Engineer: What surface does this nanobody cover on its target, a PilZ domain-containing protein from Paracoccaceae?

Target sequence: MPQMPNEEETRVPLRKSCTLHYPGGILAAETFNISQKGVGIELPSGSQWLNPAAIQSVSIREIGVFDVSVRWKRGTRVGLSFRSQAPAQQTLDSYL

Starting nanobody: EVQLVESGGGLVQAGGSLRLSCVASGIIISRNVMAWYRQPPGNERDWVATIYRDRINYADSVKGRFTVSRDNAKNTLYLQMNSLEPEDTATYYCWDALLEIWGQGTLVTVSS

The two are predicted to dock like this:
Amino acid sequence: MPQMPNEEETRVPLRKSCTLHYPGGILAAETFNISQKGVGIELPSGSQWLNPAAIQSVSIREIGVFDVSVRWKRGTRVGLSFRSQAPAQQTLDSYL
Amino acid sequence: EVQLVESGGGLVQAGGSLRLSCVASGIIISRNVMAWYRQPPGNERDWVATIYRDRINYADSVKGRFTVSRDNAKNTLYLQMNSLEPEDTATYYCWDALLEIWGQGTLVTVSS
Repeated sequence: MPQMPNEEETRVPLRKSCTLHYPGGILAAETFNISQKGVGIELPSGSQWLNPAAIQSVSIREIGVFDVSVRWKRGTRVGLSFRSQAPAQQTLDSYL
Repeated sequence: EVQLVESGGGLVQAGGSLRLSCVASGIIISRNVMAWYRQPPGNERDWVATIYRDRINYADSVKGRFTVSRDNAKNTLYLQMNSLEPEDTATYYCWDALLEIWGQGTLVTVSS
């Protein structure tokens, strides 16, 4: 599944466990890439019930938490954009 | 070492109240996504509530009866449980999203 690159943004491959937080709970997932402005998420099998627009935040293991909005969904992959500067941004920068 | 330690569980009659505590060390809970889960006897662990900054989400089964709060000076997360029902009987766990760490749990038994 191709990523949805931003022409002004460099995406780095990153495979880390993460959790997606929505009003009804928490869903474990895995990243497949990341940038200063967003993250690509691989959803687990059996998660088609989740409307990606309901995702409020993502926590990426050892990096931190970001408020997000969905940018795209393609199959089991979801692109999320970070909505605001977060304390985790400095830790994220060390991966880029 | 990062630790989450729950306490405050016990035996309570239906309709009663309990307050659970989760003391965290090695992480700053005010900067993190924290959650409460519960595991009823013989069942899977169920999500109860999530807190991040001022946003708190609850499972439908506990809305209006349970309230999450935290004391940042004590690095402690709380779960106030009111109007308890026998179906609330479970081991309650706090959970941290940054490192995906669980506490050891505290048992709540609600008798009818």

Analyst: Mostly strands and their adjoining loops. One stretch of the target runs from Ser17 to Ile26 and another from Gln56 to Asp67, with nonpolar patches at Ile26 and Val65 and charges at Arg61, Glu62 and Asp67. Numbering is sequential along each chain, with no antibody scheme. All structures are computed, and every effect on binding reflects a model's rating of the interface rather than a measurement.

Engineer: What happens with R31I and L99N together?

Analyst: The variant outperforms the starting design in silico. In the binder's CDR1, Arg31 only grazes the target's Val65, whereas Ile31 rests on Pro87, a nonpolar ring suited to an aliphatic partner. In CDR3, Leu99 lies against the target's Glu62 and makes a backbone hydrogen bond to Arg61, which Asn99 merely brushes. The binder's Leu98 shifts from the target's Glu62 to Gly64, and it and Ala97 each lose a backbone hydrogen bond. The new packing may outweigh those losses, though neither substitution is isolated. Both enter the parent sequence, the best design so far.

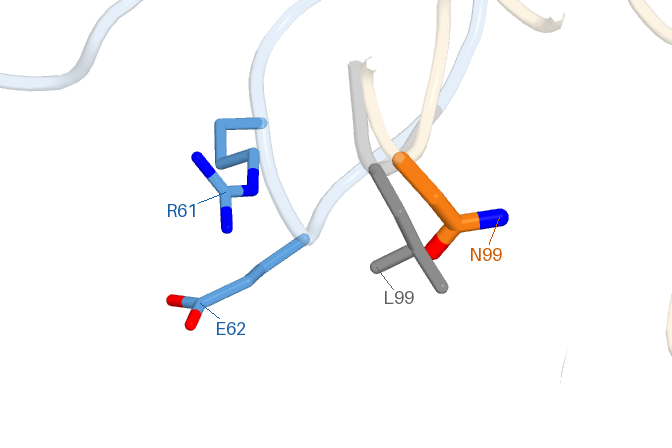
L99N beside the target's Arg61 and Glu62, with the old side chain gray, the new one orange and target residues blue. Dashes in these pictures mark polar contacts in a single prediction; a bond that most other predictions lack is treated as absent in the text.

Engineer: And T50D on that parent sequence?

Analyst: It is strongly disfavored by the calculation. Thr50, in the binder's CDR2, sits against the target's Ile26, and with aspartate there the model finds no reliable binding pose. Burying a charge beside a hydrocarbon side chain is probably costly. Thr50 stays.

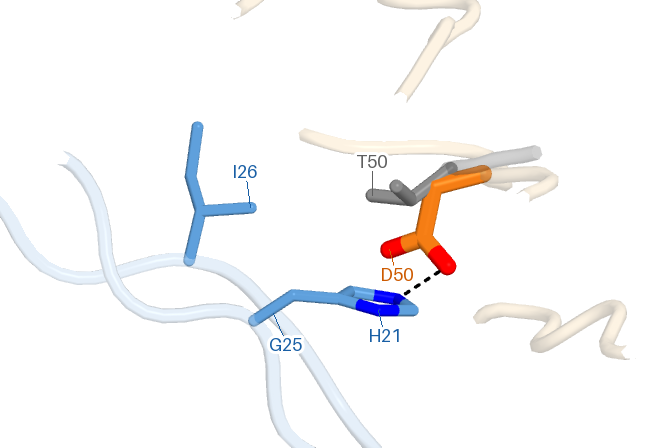
T50D with the target's His21, Gly25 and Ile26.

Engineer: What about T50V with R55T?

Analyst: Predicted binding is far weaker, with no convincing placement of the binder, so neither is kept. Valine matches threonine's shape and could plausibly still meet the target's Ile26, but it lacks the hydroxyl. Threonine at CDR2 position 55 cannot reproduce arginine's salt bridge to the target's Asp67 and is much shorter for reaching Gln56. Either loss could be responsible.

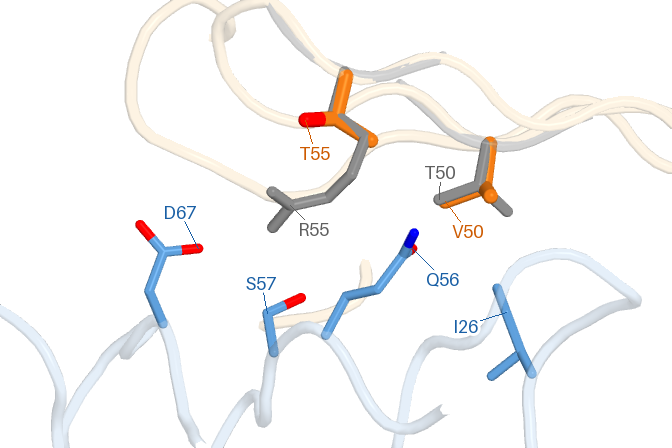
R55T and T50V laid onto the earlier design's pose, with the target's Ile26, Gln56, Ser57 and Asp67.

Engineer: How do Y58R and L98Y fare?

Analyst: They underperform badly in silico and leave the pose uncertain. In the parent sequence, Tyr58 of CDR2 just skims the target's Pro23, while Leu98 lies on Gly64. A glycine lets a neighbor come close to the backbone, where a tyrosine ring may not fit, although the new charge at 58 could also matter. Both are dropped.

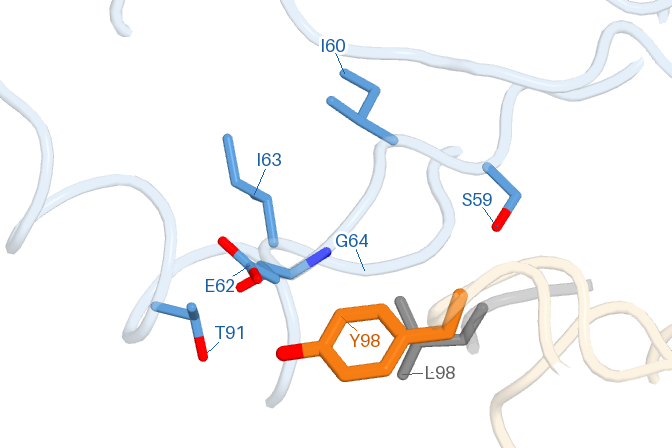
L98Y near the target's Ser59, Glu62 and Gly64.

Engineer: What do Y52F and E100F do?

Analyst: This variant is predicted to bind more tightly. The binder's Phe52, in CDR2, covers the target's Ser57 and Val65 just as tyrosine does. The visible change is in CDR3: Glu100 has only glancing contact with the target's Ser17 and Arg61, but Phe100 spreads across Ser17, Cys18, Thr19 and Arg61. A flat ring can cover a strand surface and lie along an arginine side chain, making it the likelier contributor, though the pair alone cannot prove that. Both join the parent sequence.

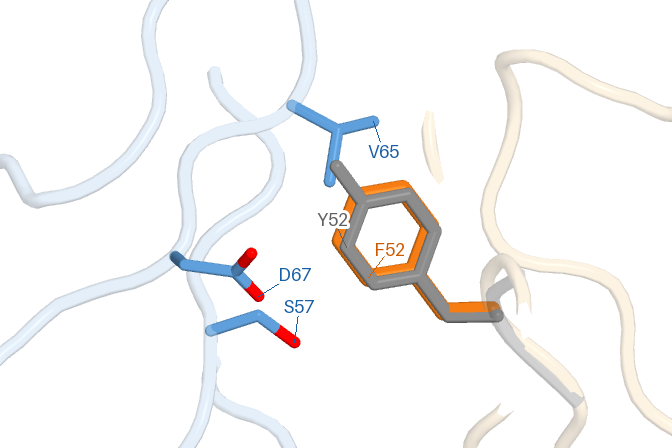
Y52F with the target's Ser57, Val65 and Asp67.

Engineer: And I31P with N99R?

Analyst: The pair is far inferior by the score and is discarded. The binder's Ile31 contacts the target's Pro87, and Asn99 in this parent makes a backbone hydrogen bond to the target's Arg61. After the substitutions, no dependable pose remains. Proline may distort CDR1, and arginine at 99 would put a positive charge near another.

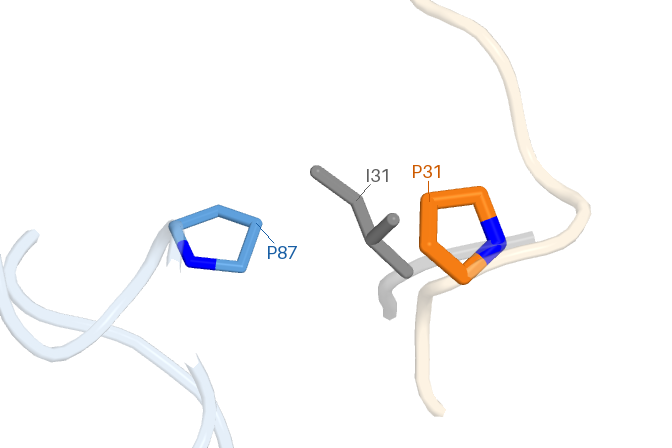
I31P next to the target's Pro87.

Engineer: What does I29L give?

Analyst: It is favored by the calculation and becomes part of the parent sequence. Neither isoleucine nor leucine at this CDR1 position keeps steady contact with the target, so contacts do not explain the gain. An effect on the loop's own shape is possible.

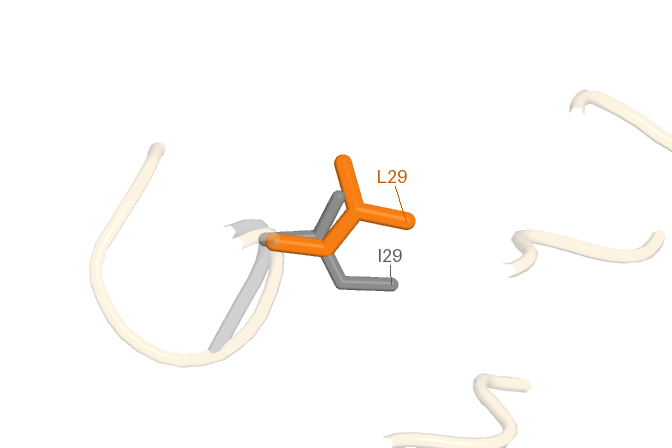
I29L, with no target residue close enough to be drawn.

Engineer: How about F52N and R55S?

Analyst: The variant is predicted to bind much more weakly, and the model cannot settle on a complex. Asparagine offers less nonpolar surface than Phe52 for the target's Ser57 and Val65. Serine gives up Arg55's charge and reach, which provide contact with the target's Gln56, a hydrogen bond to Ser57 and the salt bridge to Asp67. With two CDR2 contacts altered at once, the blame cannot be divided. The parent sequence stands.

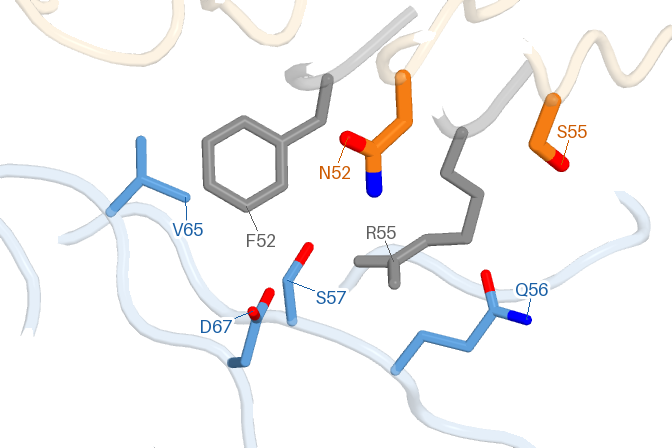
F52N and R55S with the target's Gln56, Ser57, Val65 and Asp67.

Engineer: What comes of A35M with F100Q?

Analyst: Predicted binding is much weaker, without a trustworthy pose, and neither carries forward. Ala35, in the binder's CDR1, lightly touches the target's Ile26, and methionine may crowd that spot. Glutamine at 100 also removes the ring covering the target's Ser17 to Thr19 and Arg61.

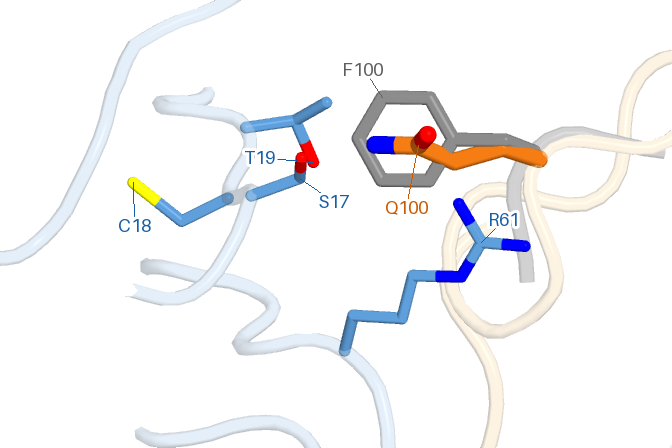
F100Q laid onto the earlier design's pose, with the target's Ser17, Cys18, Thr19 and Arg61.

Engineer: And N32L with Y58F?

Analyst: That variant is inferior by the score, so it is set aside. Before and after, the binder's CDR1 residue 32 only brushes the target's Val65, and residue 58 only brushes Pro23. The losses lie elsewhere: the binder's Thr50 leaves the target's Ile26, and Asn57 loses its hydrogen bond to the backbone of the target's Tyr22. The binder's Arg55 also comes near the like-charged Arg83 of the target. These peripheral substitutions seem to shift CDR2 without adding useful packing.

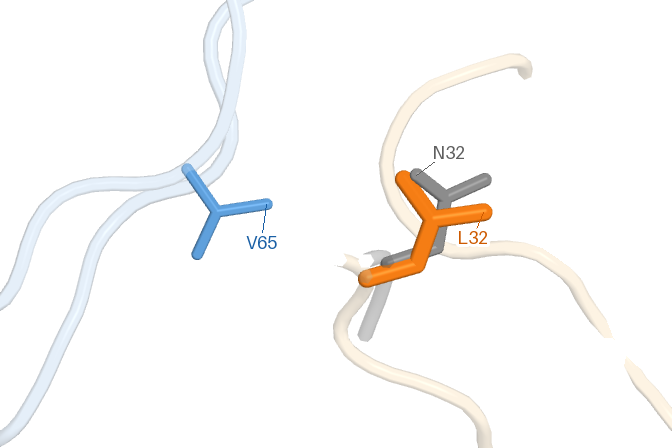
N32L beside the target's Val65.

Engineer: What does T50I do alone?

Analyst: It underperforms by a wide margin in silico. Isoleucine looks like a natural partner for the target's Ile26, yet replacing the threonine that rests there leaves no credible pose. Aspartate, valine and isoleucine all appear in strongly disfavored variants, valine alongside another substitution. I infer that the site needs threonine's small size, its neutral hydroxyl or both. Thr50 remains.

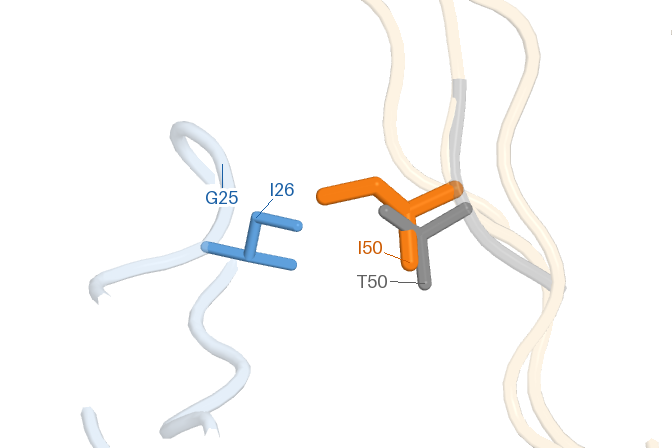
T50I with the target's Gly25 and Ile26.

Engineer: And F100L?

Analyst: Predicted binding is weaker. The binder's Leu100 still lies against the target's Arg61 but loses phenylalanine's contacts with Ser17, Cys18 and Thr19. Being hydrophobic is apparently not enough, and the ring's breadth seems to count. The parent sequence keeps Phe100.

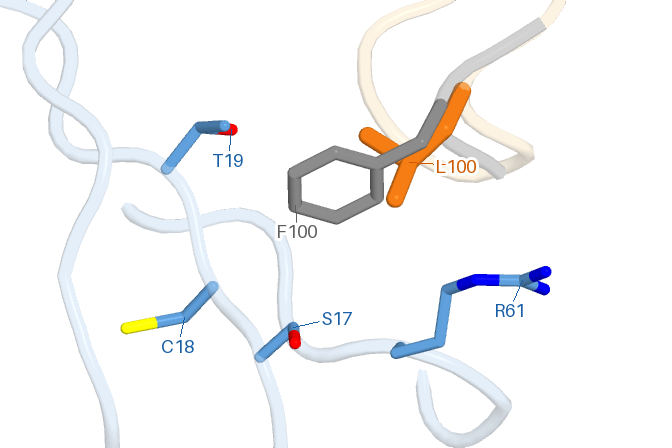
F100L with the target's Ser17, Cys18, Thr19 and Arg61.

Engineer: What about F100E, restoring the starting residue?

Analyst: The calculation disfavors it, and it is not adopted. Glu100 forms a salt bridge with the target's Arg61 but gives up the ring's packing. The binder's Ala97 also loses its backbone hydrogen bond to the target's Thr19, and Leu98 trades packing on the target's Ser59 for a backbone hydrogen bond. The charge pair apparently cannot repay those losses. This single substitution supports a contribution from Phe100 itself to the earlier gain.

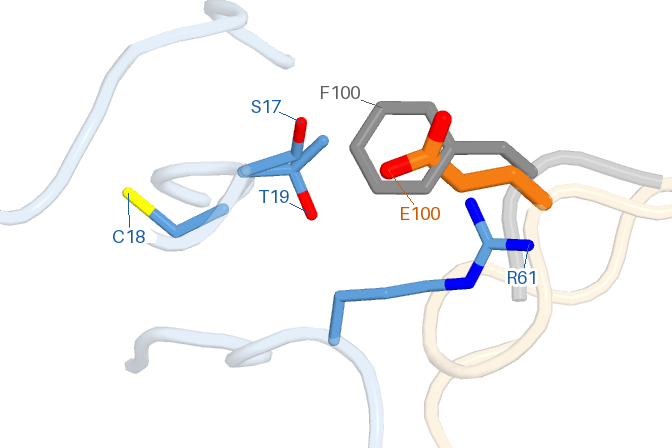
F100E with the target's Ser17, Cys18, Thr19 and Arg61.

Engineer: How do Y58S and L98F compare with the parent sequence?

Analyst: They are far inferior by the score, with no well-defined complex, and are left behind. The binder's Leu98 now nestles against the target's Ser59, Gly64 and Val65, where a rigid ring may be too bulky. Tyr58 has little contact with the target's Pro23, but serine could remove support within the binder, so the cause stays open.

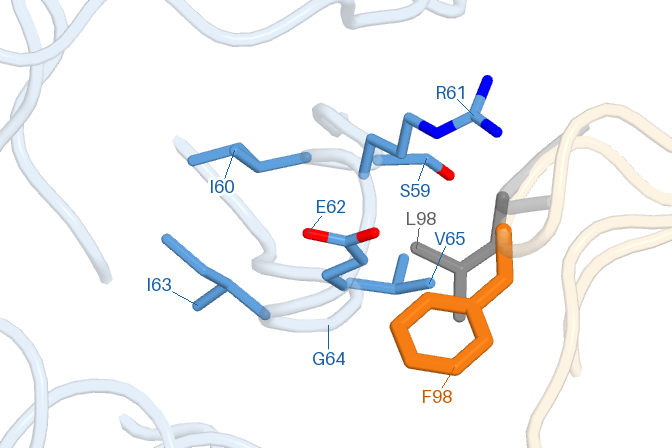
L98F along the target's stretch from Ser59 to Val65.

Engineer: And V33I with N57G?

Analyst: The variant is predicted to bind far more weakly, its pose unresolved, so the parent sequence is unchanged. Val33 of CDR1 fits against the target's His21 and Val65, perhaps without room for another carbon. Asn57 of CDR2 rests on the target's Pro23 and hydrogen-bonds to Gln56 and the Tyr22 backbone. Glycine has no side chain for that job and may loosen the loop.

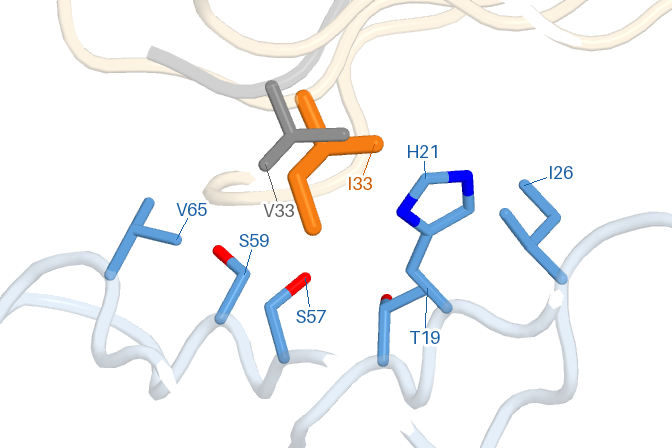
V33I among the target's Thr19, His21, Ile26 and Val65.

Engineer: What happens with F52W and F100V?

Analyst: The calculation heavily disfavors them and yields no reliable arrangement. Tryptophan may overfill Phe52's place on the target's Ser57 and Val65, while valine is probably too short to span Ser17 to Thr19 and Arg61 as Phe100 does. Their effects cannot be separated, and both phenylalanines stay.

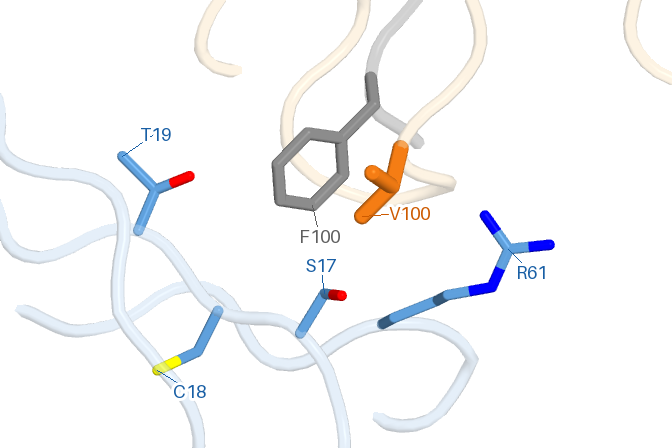
F100V with the target's Ser17, Cys18, Thr19 and Arg61.

Engineer: And A97S with L98Y?

Analyst: Predicted binding is far weaker, with no secure pose, and neither is retained. The binder's Ala97 hydrogen-bonds to the target's Thr19 through its backbone, which serine could in principle also do. Tyrosine replaces Leu98's fit against the target's Ser59, Gly64 and Val65. Every variant with a ring at 98 is strongly disfavored, suggesting crowding, although each carries a second substitution.

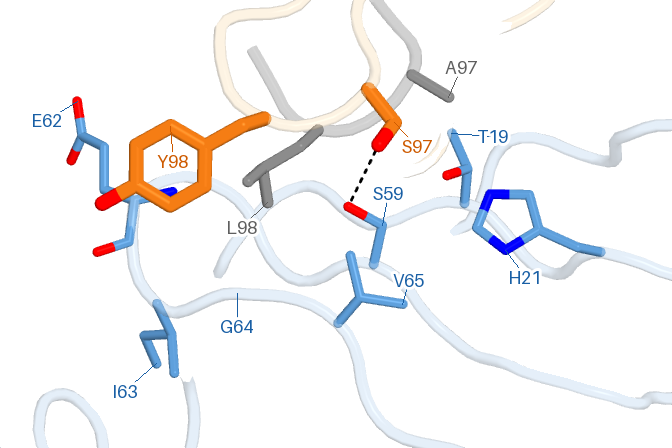
L98Y and A97S near the target's Thr19, Ser59, Gly64 and Val65.

Engineer: Which design is best overall?

Analyst: The one carrying I29L, R31I, Y52F, L99N and E100F. It far outperforms the starting design in silico, and its interface is predicted with confidence.

Final sequence: EVQLVESGGGLVQAGGSLRLSCVASGIILSINVMAWYRQPPGNERDWVATIFRDRINYADSVKGRFTVSRDNAKNTLYLQMNSLEPEDTATYYCWDALNFIWGQGTLVTVSS

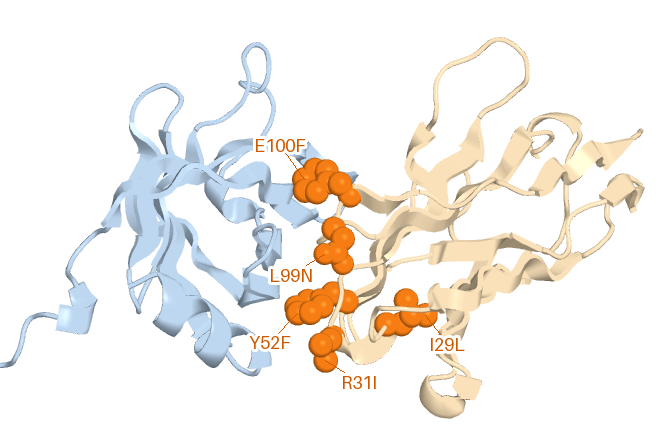
The whole final complex, with the target pale blue, the binder pale orange and side chains that differ from the start as orange spheres.

Engineer: So what does this target want from a binder?

Analyst: The predictions favor closely fitted packing, supported by polar contacts from CDR2. The binder's Trp47, Thr50 and Trp95 surround the target's Ile26. Val33, Phe52 and Leu98 gather around the target's Val65, and Ile31 reaches Pro87. At binder position 100, an aromatic ring spanning the target's Ser17 to Thr19 and Arg61 is preferred to leucine or a salt-bridging glutamate. The binder's Arg53 and Arg55 supply long, positive side chains for the target's Asp67, while Asn57 hydrogen-bonds to Gln56 and the Tyr22 backbone. Leucine is favored at binder position 29, for reasons the contacts do not show.

The clearest things to avoid are a negative charge or extra bulk at binder position 50 and loss of the ring at 100. On the less direct evidence of paired substitutions, the predictions also argue against rings at 98, added bulk at 33, 35 or 52, and shorter side chains at 55 or 57.